Mutating an antibody Fv against a LexA family protein

The target is a LexA family protein from Mitsuokella, possibly a single domain of it. Its binding site combines hydrophobic and charged residues on strands with neighboring loops and part of a helix.

Target sequence: MISGKFFALRVCGHSMEPRIQEGDVVIVRRQNYVENGEIAIVLIDGEEATAKEVKESADGITLIGHNTAVYTPHFYSAQEVKNLPVQIIGRVVQSIRKF

Starting antibody: VH: DVQLQESGPSLVKPSQTLSLTCSVTGDFNEFGSWSWIRKFPGNRLEYMGFVNFIDLTNYNPSLKSRISITRDTSKNQYYLDLNSVTTEDTATYYCANNGGKYWGQGTLVTVSA VL: DIVLTQSPATLSVTPGNSVSLSCRASQSVLRYLHWYQQKSHESPRLLIKYASESLSGIPSRFSGSGSGTDFTLSINSVETEDFGMYFCQQRFSSPLTFGGGTKLEIK

Predicted structure:
């Protein structure tokens, strides 16, 4: 059953290129988890949201950009995830680009 | 650039609710988080909490039963409500983006009988 | 709550000299420490984020270092506009907390 809410975000930056480019609108299903390899919207330190591929483990969360020229994978320890916090706030299900 | 401006009463009686508004203008990220901070006499700063674009909040536990931070996206306004104030709540109140790059000018609120 | 202790409380300096301001946390905050300047009748101004990251528009004479529990804000060749209050803030654990401040004043 799909019962979640959705929201839209405009992407800033180049870390998810080529699939998701700056200015694209992503459609996000509100949920607090993703499967490894899925793209999530992540809120870090109560700041602005970022779109990244996520790998979760007992030791923490790694955020992975698809444009490795501009984004090196960033590991957040379990302590950092709890305390900053690092929060998954949704799963990206669609991207929309205007030409 | 982003500009923030606090507004509201400068004098509030004990036991009342302090209500302040933060108006945000300029080229800001509509997906950000907005916070309230206060500065007591004697230069002590206290982080009060934030609200983000999906209405997630995080409040200082010392204020949790008394504080509410809300937003009106149609007006680009953010609100602080602090219930049951005492003279110890006398402070200069600031709104800011949660990362701390942009601050309002601050508004002094005095709680006095 | 994580307590941040700033020292000294007051630092007198002749313009042109360099200074270092200390912030010590009661427990590790990793690198999650910001530095703010606040002059009289002004709002706080973010100088350094995450212990050592520079911001656009902040003079290069301001730099930050440290991690864990011990942090330093350095000001090379203090200018007259630098006098005022300096606060550290930890952003590692809720509630976010500020240090008590260091007043930088003319000697």
């Amino acid at each position: 059953m799909i019962s979640g809410k959705f929201f839209a975000l405009r992407v800033c930056g180049h870390s998810m290129e080529p699939r998701i480019q700056e200015g694209d609108v992503v459609i996000v299903r509100r949920q607090n988890y993703v499967e490894n390899g899925e793209i999530a919207i992540v809120l870090i330190d109560g700041e602005e949201a970022t779109a990244k591929e996520v790998k979760e483990s007992a030791d923490g969360i790694t955020l992975i950009g698809h444009n490795t020229a501009v984004y090196t994978p960033h590991f957040y320890s379990a302590q950092e995830v709890k305390n900053l916090p690092v929060q998954i706030i949704g799963r990206v299900v669609q991207s929309i680009r205007k030409f | 650039d982003v500009q923030l401006q606090e507004s509201g009463p400068s004098l509030v009686k004990p036991s009342q609710t302090l209500s302040l508004t933060c108006s945000v203008t300029g080229d800001f990220n509509e997906f950000g988080s907005w916070s309230w901070i206060r500065k007591f006499p004697g230069n002590r700063l206290e982080y009060m909490g934030f609200v983000n674009f999906i209405d997630l909040t995080n409040y200082n536990p010392s204020l949790k039963s008394r504080i509410s931070i809300t937003r009106d996206t149609s007006k680009n306004q953010y609100y602080l409500d602090l219930n049951s104030v005492t003279t110890e709540d006398t402070a200069t109140y600031y709104c800011a983006n949660n990362g701390g790059k942009y601050w309002g000018q601050g508004t002094l609120v005095t709680v006095s009988a | 709550d994580i307590v941040l202790t700033q020292s000294p409380a007051t630092l007198s300096v002749t313009p042109g000299n360099s200074v270092s301001l200390s912030c010590r946390a009661s427990q590790s905050v990793l690198r999650y420490l910001h530095w703010y300047q606040q002059k009289s009748h002004e709002s706080p101004r973010l100088l350094i984020k995450y212990a050592s990251e520079s911001l656009s528009g902040i003079p290069s004479r301001f730099s930050g270092s440290g991690s864990g529990t011990d942090f330093t804000l350095s000001i090379n060749s203090v200018e007259t506009e630098d006098f005022g209050m300096y606060f550290c803030q930890q952003r590692f654990s809720s509630p976010l907390t500020f240090g008590g401040g260091t007043k930088l004043e003319i000697k």

All structures and outcomes here are computed predictions, and none comes from an assay. Numbering runs sequentially along each chain rather than by an antibody scheme. Antibody residues are marked heavy-chain or light-chain. Each mutant is made from, and compared with, the working design, meaning the best so far.

The first mutant is heavy-chain F31N/S33A/N52L. Originally, heavy-chain Phe31 rests on target Leu9 and Arg10, Ser33 hydrogen-bonds to the target Gly46 backbone, and Asn52 grazes target Leu43. The mutant is far superior by the score and becomes the working design. Heavy-chain Asn31 and Ala33 pair backbone to backbone with target Ala49 and Glu47, Asn31 also bonds to the target Arg10 backbone, and Leu52 covers target Leu43 and Ala49. Strand-like pairing beside a hydrophobic contact probably explains the gain, though the mutations share the credit.

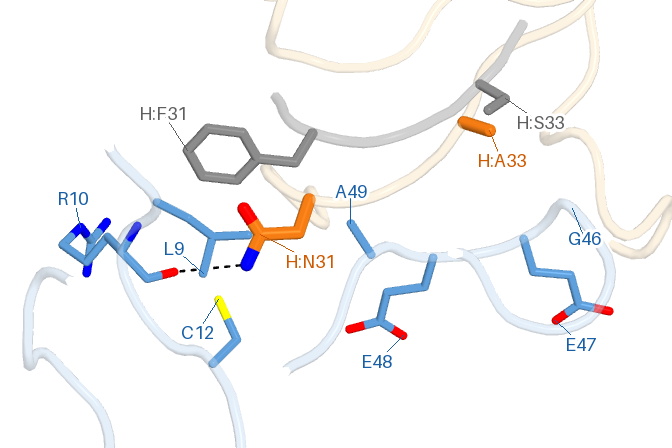
Heavy-chain F31N/S33A, with old side chains gray and new ones orange, near target Leu9, Arg10, Glu47 and Ala49 in blue. Dashes in these pictures mark polar contacts in a single prediction; a bond that most other predictions lack is treated as absent in the text.

Heavy-chain N29I/F53L replaces an asparagine bonded to target Glu48 and a ring lying against target Phe7 and Leu9. By the score, it is far inferior. Heavy-chain Leu53 keeps both partners, but Ile29 has no stable contact, and the backbone pairing with target Glu47 disappears. Isoleucine cannot supply the amide's hydrogen bond, which may steady the loop.

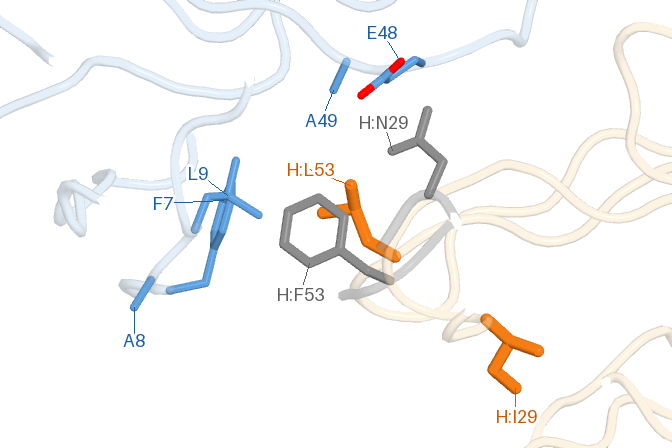
Heavy-chain N29I/F53L with target Phe7, Leu9 and Glu48.

In heavy-chain G32Q/I54G, the original glycine scarcely reaches target Glu47 and Glu48, while the isoleucine touches target Phe7 and Arg30, its backbone bonding to the latter. This mutant is superior by the score, and both mutations are carried forward. Heavy-chain Gln32 lies against target Glu48, and Gly54 has no lasting contact. The added packing or a more flexible backbone may outweigh the lost contacts.

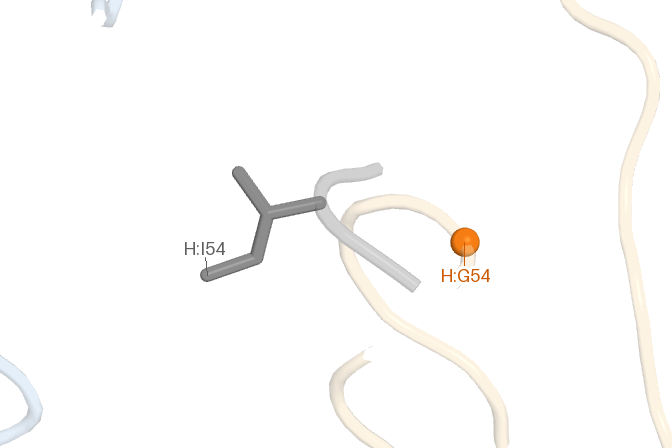
Heavy-chain I54G, with the earlier antibody overlaid on the new pose and no target residue near enough to draw.

Heavy-chain L56A with light-chain Y50A trims a leucine touching target Ile89 and a tyrosine hydrogen-bonded to target Asp45. The result is far inferior by the score. No reliable pose emerges, so the loss of either contact is only a possible cause.

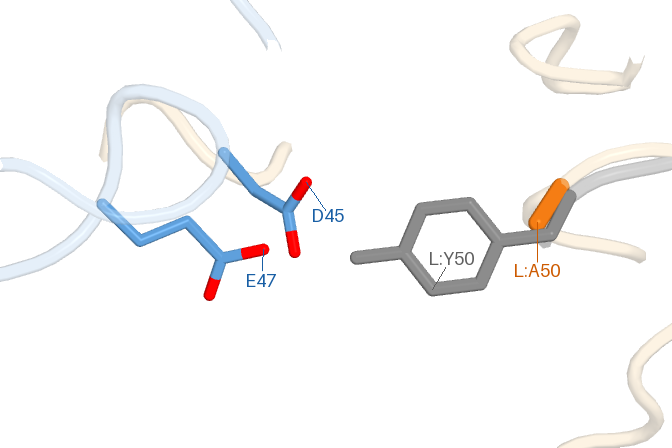
Light-chain Y50A, overlaid on the working design's pose, with target Asp45 and Glu47.

Heavy-chain N31R/N58A changes two asparagines. The first touches target Leu9 and bonds to the backbone of target Arg10 and Ala49; the second has no stable partner. The mutant proves far inferior by the score. Heavy-chain Arg31 keeps those bonds and adds a salt bridge to target Glu48, but heavy-chain Glu30 loses its bridge to target Arg10. The long side chain may disturb a closely fitted loop.

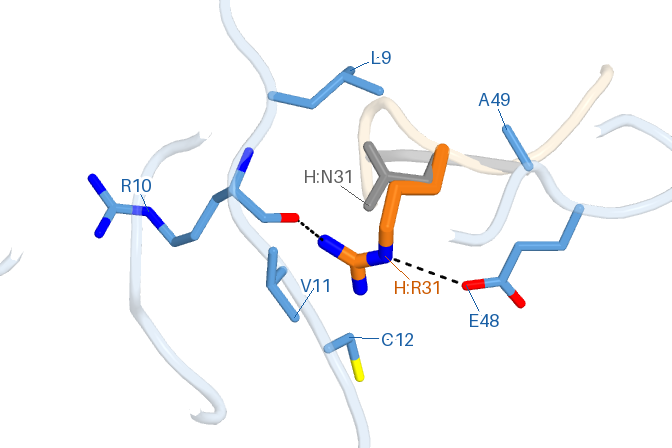
Heavy-chain N31R with target Arg10, Cys12, Glu48 and Ala49.

Heavy-chain L52F/N58V alters the leucine on target Leu43 and Ala49, along with the same unengaged asparagine. It is far inferior by the score. Heavy-chain Phe52 reaches the same partners, yet neighboring contacts with target Cys12 and Arg10 are lost, suggesting that the ring crowds the adjacent antibody loop.

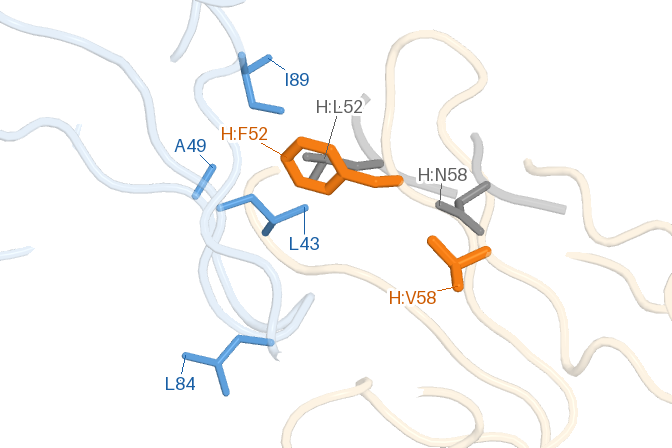
Heavy-chain L52F/N58V with target Leu43, Ala49, Leu84 and Ile89.

Next, heavy-chain N31Y/L52D joins light-chain R91H. The heavy-chain residues both meet target Ala49, and the arginine bonds to the target Asp45 backbone. By the score, the combination is far inferior. It cannot be placed on the target with confidence. A bulky ring in the paired loop and a charge facing hydrophobic target Leu43 are plausible causes.

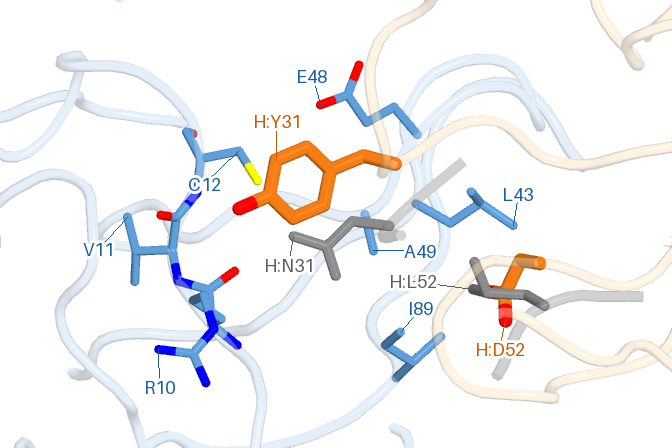
Heavy-chain N31Y/L52D, overlaid on the working design's pose, with target Arg10, Leu43 and Ala49.

Heavy-chain A33T/D55S/N98T affects, respectively, the backbone pairing with target Glu47, a salt bridge to target Arg30 and a hydrogen bond to the target Gly46 backbone. This mutant is inferior by the score. Heavy-chain Thr33 preserves the pairing and adds bonds and packing, but Ser55 loses the bridge and Thr98 merely touches target Gly46. The additions apparently fail to repay the losses.

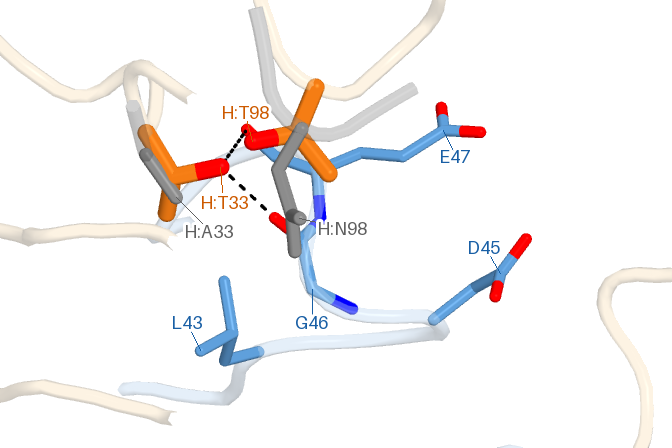
Heavy-chain A33T/N98T with target Leu43, Gly46 and Glu47.

Heavy-chain L52V/D55E with light-chain S94T exchanges the leucine on target Leu43 and Ala49, the aspartate paired with target Arg30, and a serine that brushes target Leu84. The outcome is inferior by the score. Heavy-chain Glu55 retains the salt bridge and light-chain Thr94 stays peripheral, whereas heavy-chain Val52 hardly reaches target Leu43. Valine is probably too short for this patch.

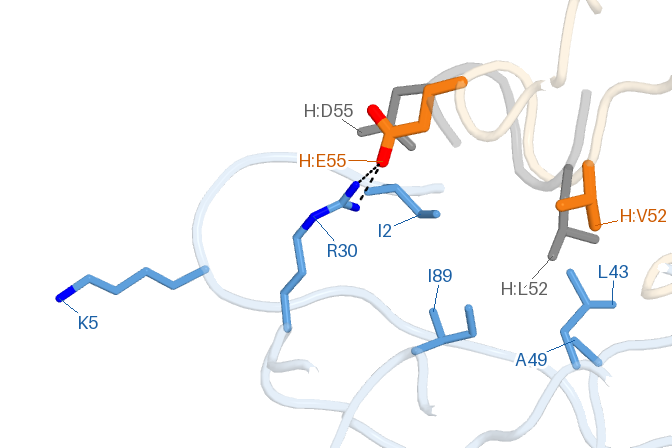
Heavy-chain L52V/D55E with target Arg30, Leu43 and Ala49.

Heavy-chain D55V with light-chain Y32W replaces the partner of target Arg30 and a tyrosine that bonds to target Glu80 and touches target Pro85. The pair is far inferior by the score. Light-chain Trp32 still bonds to target Glu80 and reaches target Tyr76 and Leu84, but the salt bridge is gone and light-chain Tyr50 leaves target Asp45. The larger ring may displace its neighbor.

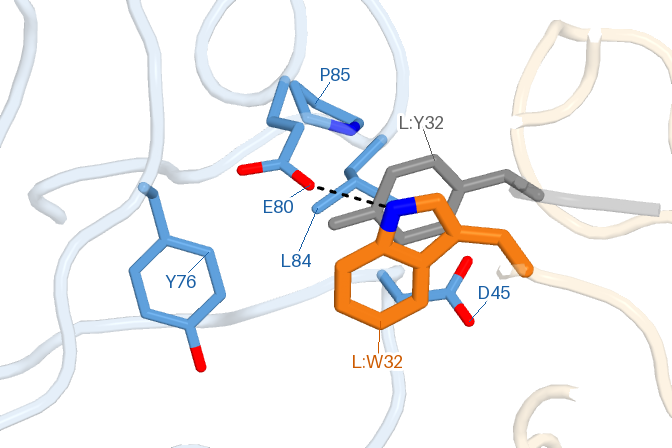
Light-chain Y32W with target Asp45, Tyr76, Glu80 and Leu84.

In heavy-chain G99F with light-chain F92L, the glycine only skims target Glu47, while the original phenylalanine spans target Gln79, Glu80, Asn83 and Pro85. By the score, this mutant is far inferior. Light-chain Leu92 covers just target Asn83 and Leu84. Heavy-chain Phe99 meets target Glu47, but heavy-chain packing on target Glu48 and Ala49 recedes. Lost aromatic coverage and added bulk could both contribute.

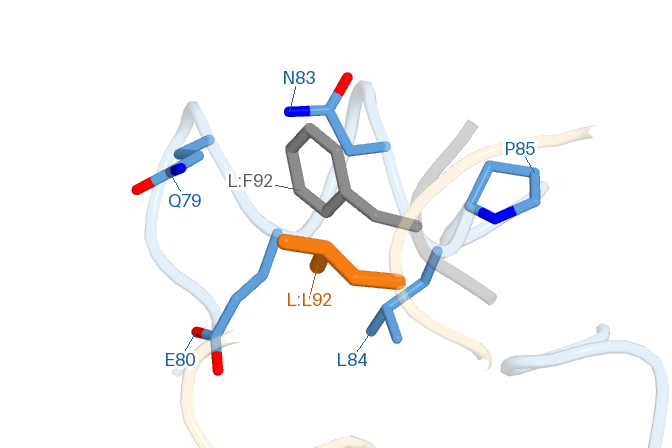
Light-chain F92L with target Gln79, Glu80, Asn83, Leu84 and Pro85.

Heavy-chain N98R accompanies light-chain L30G/R31K. The asparagine bonds to the target Gly46 backbone, the leucine touches target Glu80, and the light-chain arginine has no persistent contact. The mutant comes out far inferior by the score. Heavy-chain Arg98 bonds to target Gln87 instead, and neither new light-chain residue engages. The new bond seems a poor exchange for those contacts.

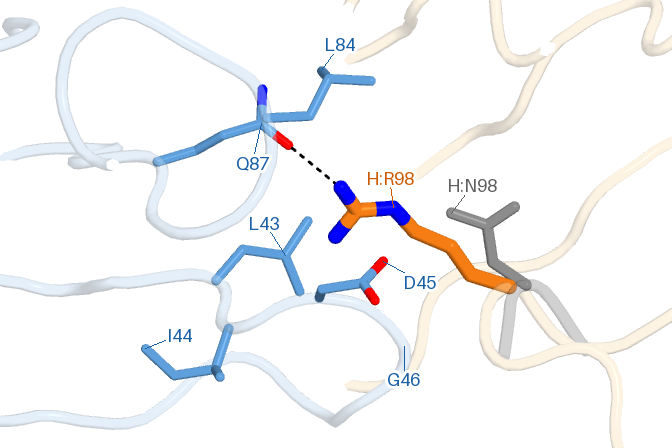
Heavy-chain N98R with target Asp45, Gly46 and Gln87.

Heavy-chain N29L with light-chain Y32V puts aliphatic side chains where the old ones hydrogen-bond to target Glu48 and Glu80. It is far inferior by the score. No dependable pose is predicted, perhaps because both carboxylates lose a donor.

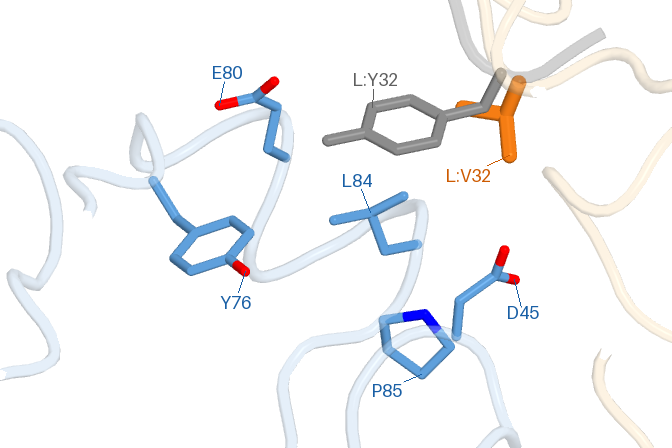
Light-chain Y32V, overlaid on the working design's pose, with target Glu80 and Pro85.

Heavy-chain D55W/L56Q replaces the aspartate bridging to target Arg30 and the leucine on target Ile89. The mutant is about level by the score, and the working design stays. Heavy-chain Trp55 lies against target Phe7 and Arg30, while Gln56 makes only glancing contact. Aromatic packing may offset what is given up.

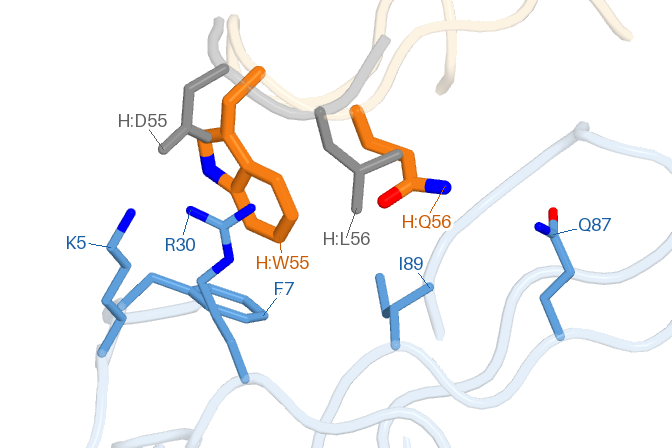
Heavy-chain D55W/L56Q with target Phe7, Arg30, Gln87 and Ile89.

Heavy-chain N31D/D55Q changes the asparagine engaging target Leu9, Arg10 and Ala49, together with the partner of target Arg30. By the score, it is far inferior. Heavy-chain Asp31 keeps only its backbone pairing with target Ala49, and the salt bridges to target Arg10 and Arg30 vanish. Aspartate lacks the amide donor and may be repelled by target Glu48.

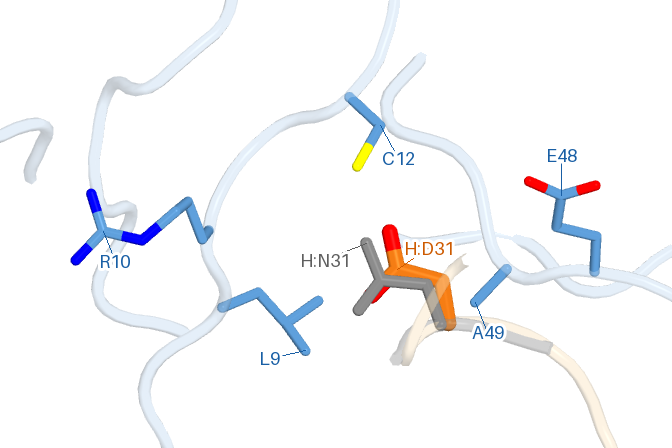
Heavy-chain N31D with target Leu9, Arg10, Glu48 and Ala49.

The best design overall carries heavy-chain F31N/G32Q/S33A/N52L/I54G and an unchanged light chain. It is far superior to the start by the score, and its interface is predicted with confidence.

Final antibody: VH: DVQLQESGPSLVKPSQTLSLTCSVTGDFNENQAWSWIRKFPGNRLEYMGFVLFGDLTNYNPSLKSRISITRDTSKNQYYLDLNSVTTEDTATYYCANNGGKYWGQGTLVTVSA VL: DIVLTQSPATLSVTPGNSVSLSCRASQSVLRYLHWYQQKSHESPRLLIKYASESLSGIPSRFSGSGSGTDFTLSINSVETEDFGMYFCQQRFSSPLTFGGGTKLEIK

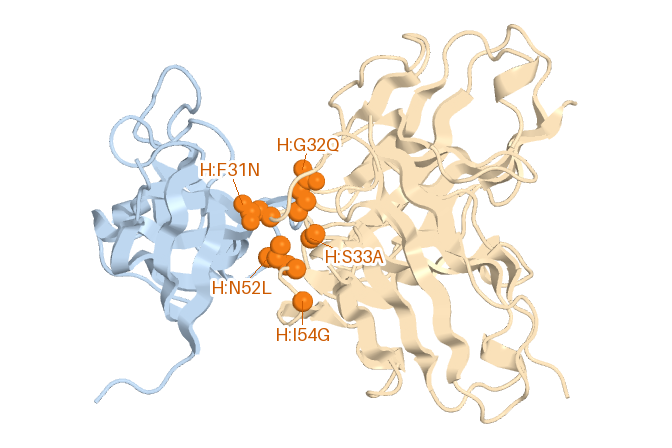
The whole final complex, with the target pale blue, the antibody pale orange and mutated side chains as orange spheres.

The predictions favor a heavy-chain loop that pairs its backbone with target Glu47 and Ala49, with compact amides at heavy-chain positions 29 and 31 and alanine at 33. The hydrophobic patch of target Phe7, Leu9, Leu43, Ala49 and Ile89 suits heavy-chain Leu52, Phe53 and Leu56. Target Arg30 accepts an acid, or possibly tryptophan, at heavy-chain position 55. Heavy-chain Asn98 and light-chain Tyr50 and Tyr32 supply hydrogen bonds to target Gly46, Asp45 and Glu80, respectively, while light-chain Phe92 covers the helix and adjoining loop.

Because the mutations come in groups, these preferences are inferences. They argue against aliphatic replacements for the donors to target carboxylates, bulk or charge at heavy-chain position 31, and a larger, smaller or charged residue in place of heavy-chain Leu52. Extra contacts are not expected to strengthen binding when they unsettle the neighboring ones.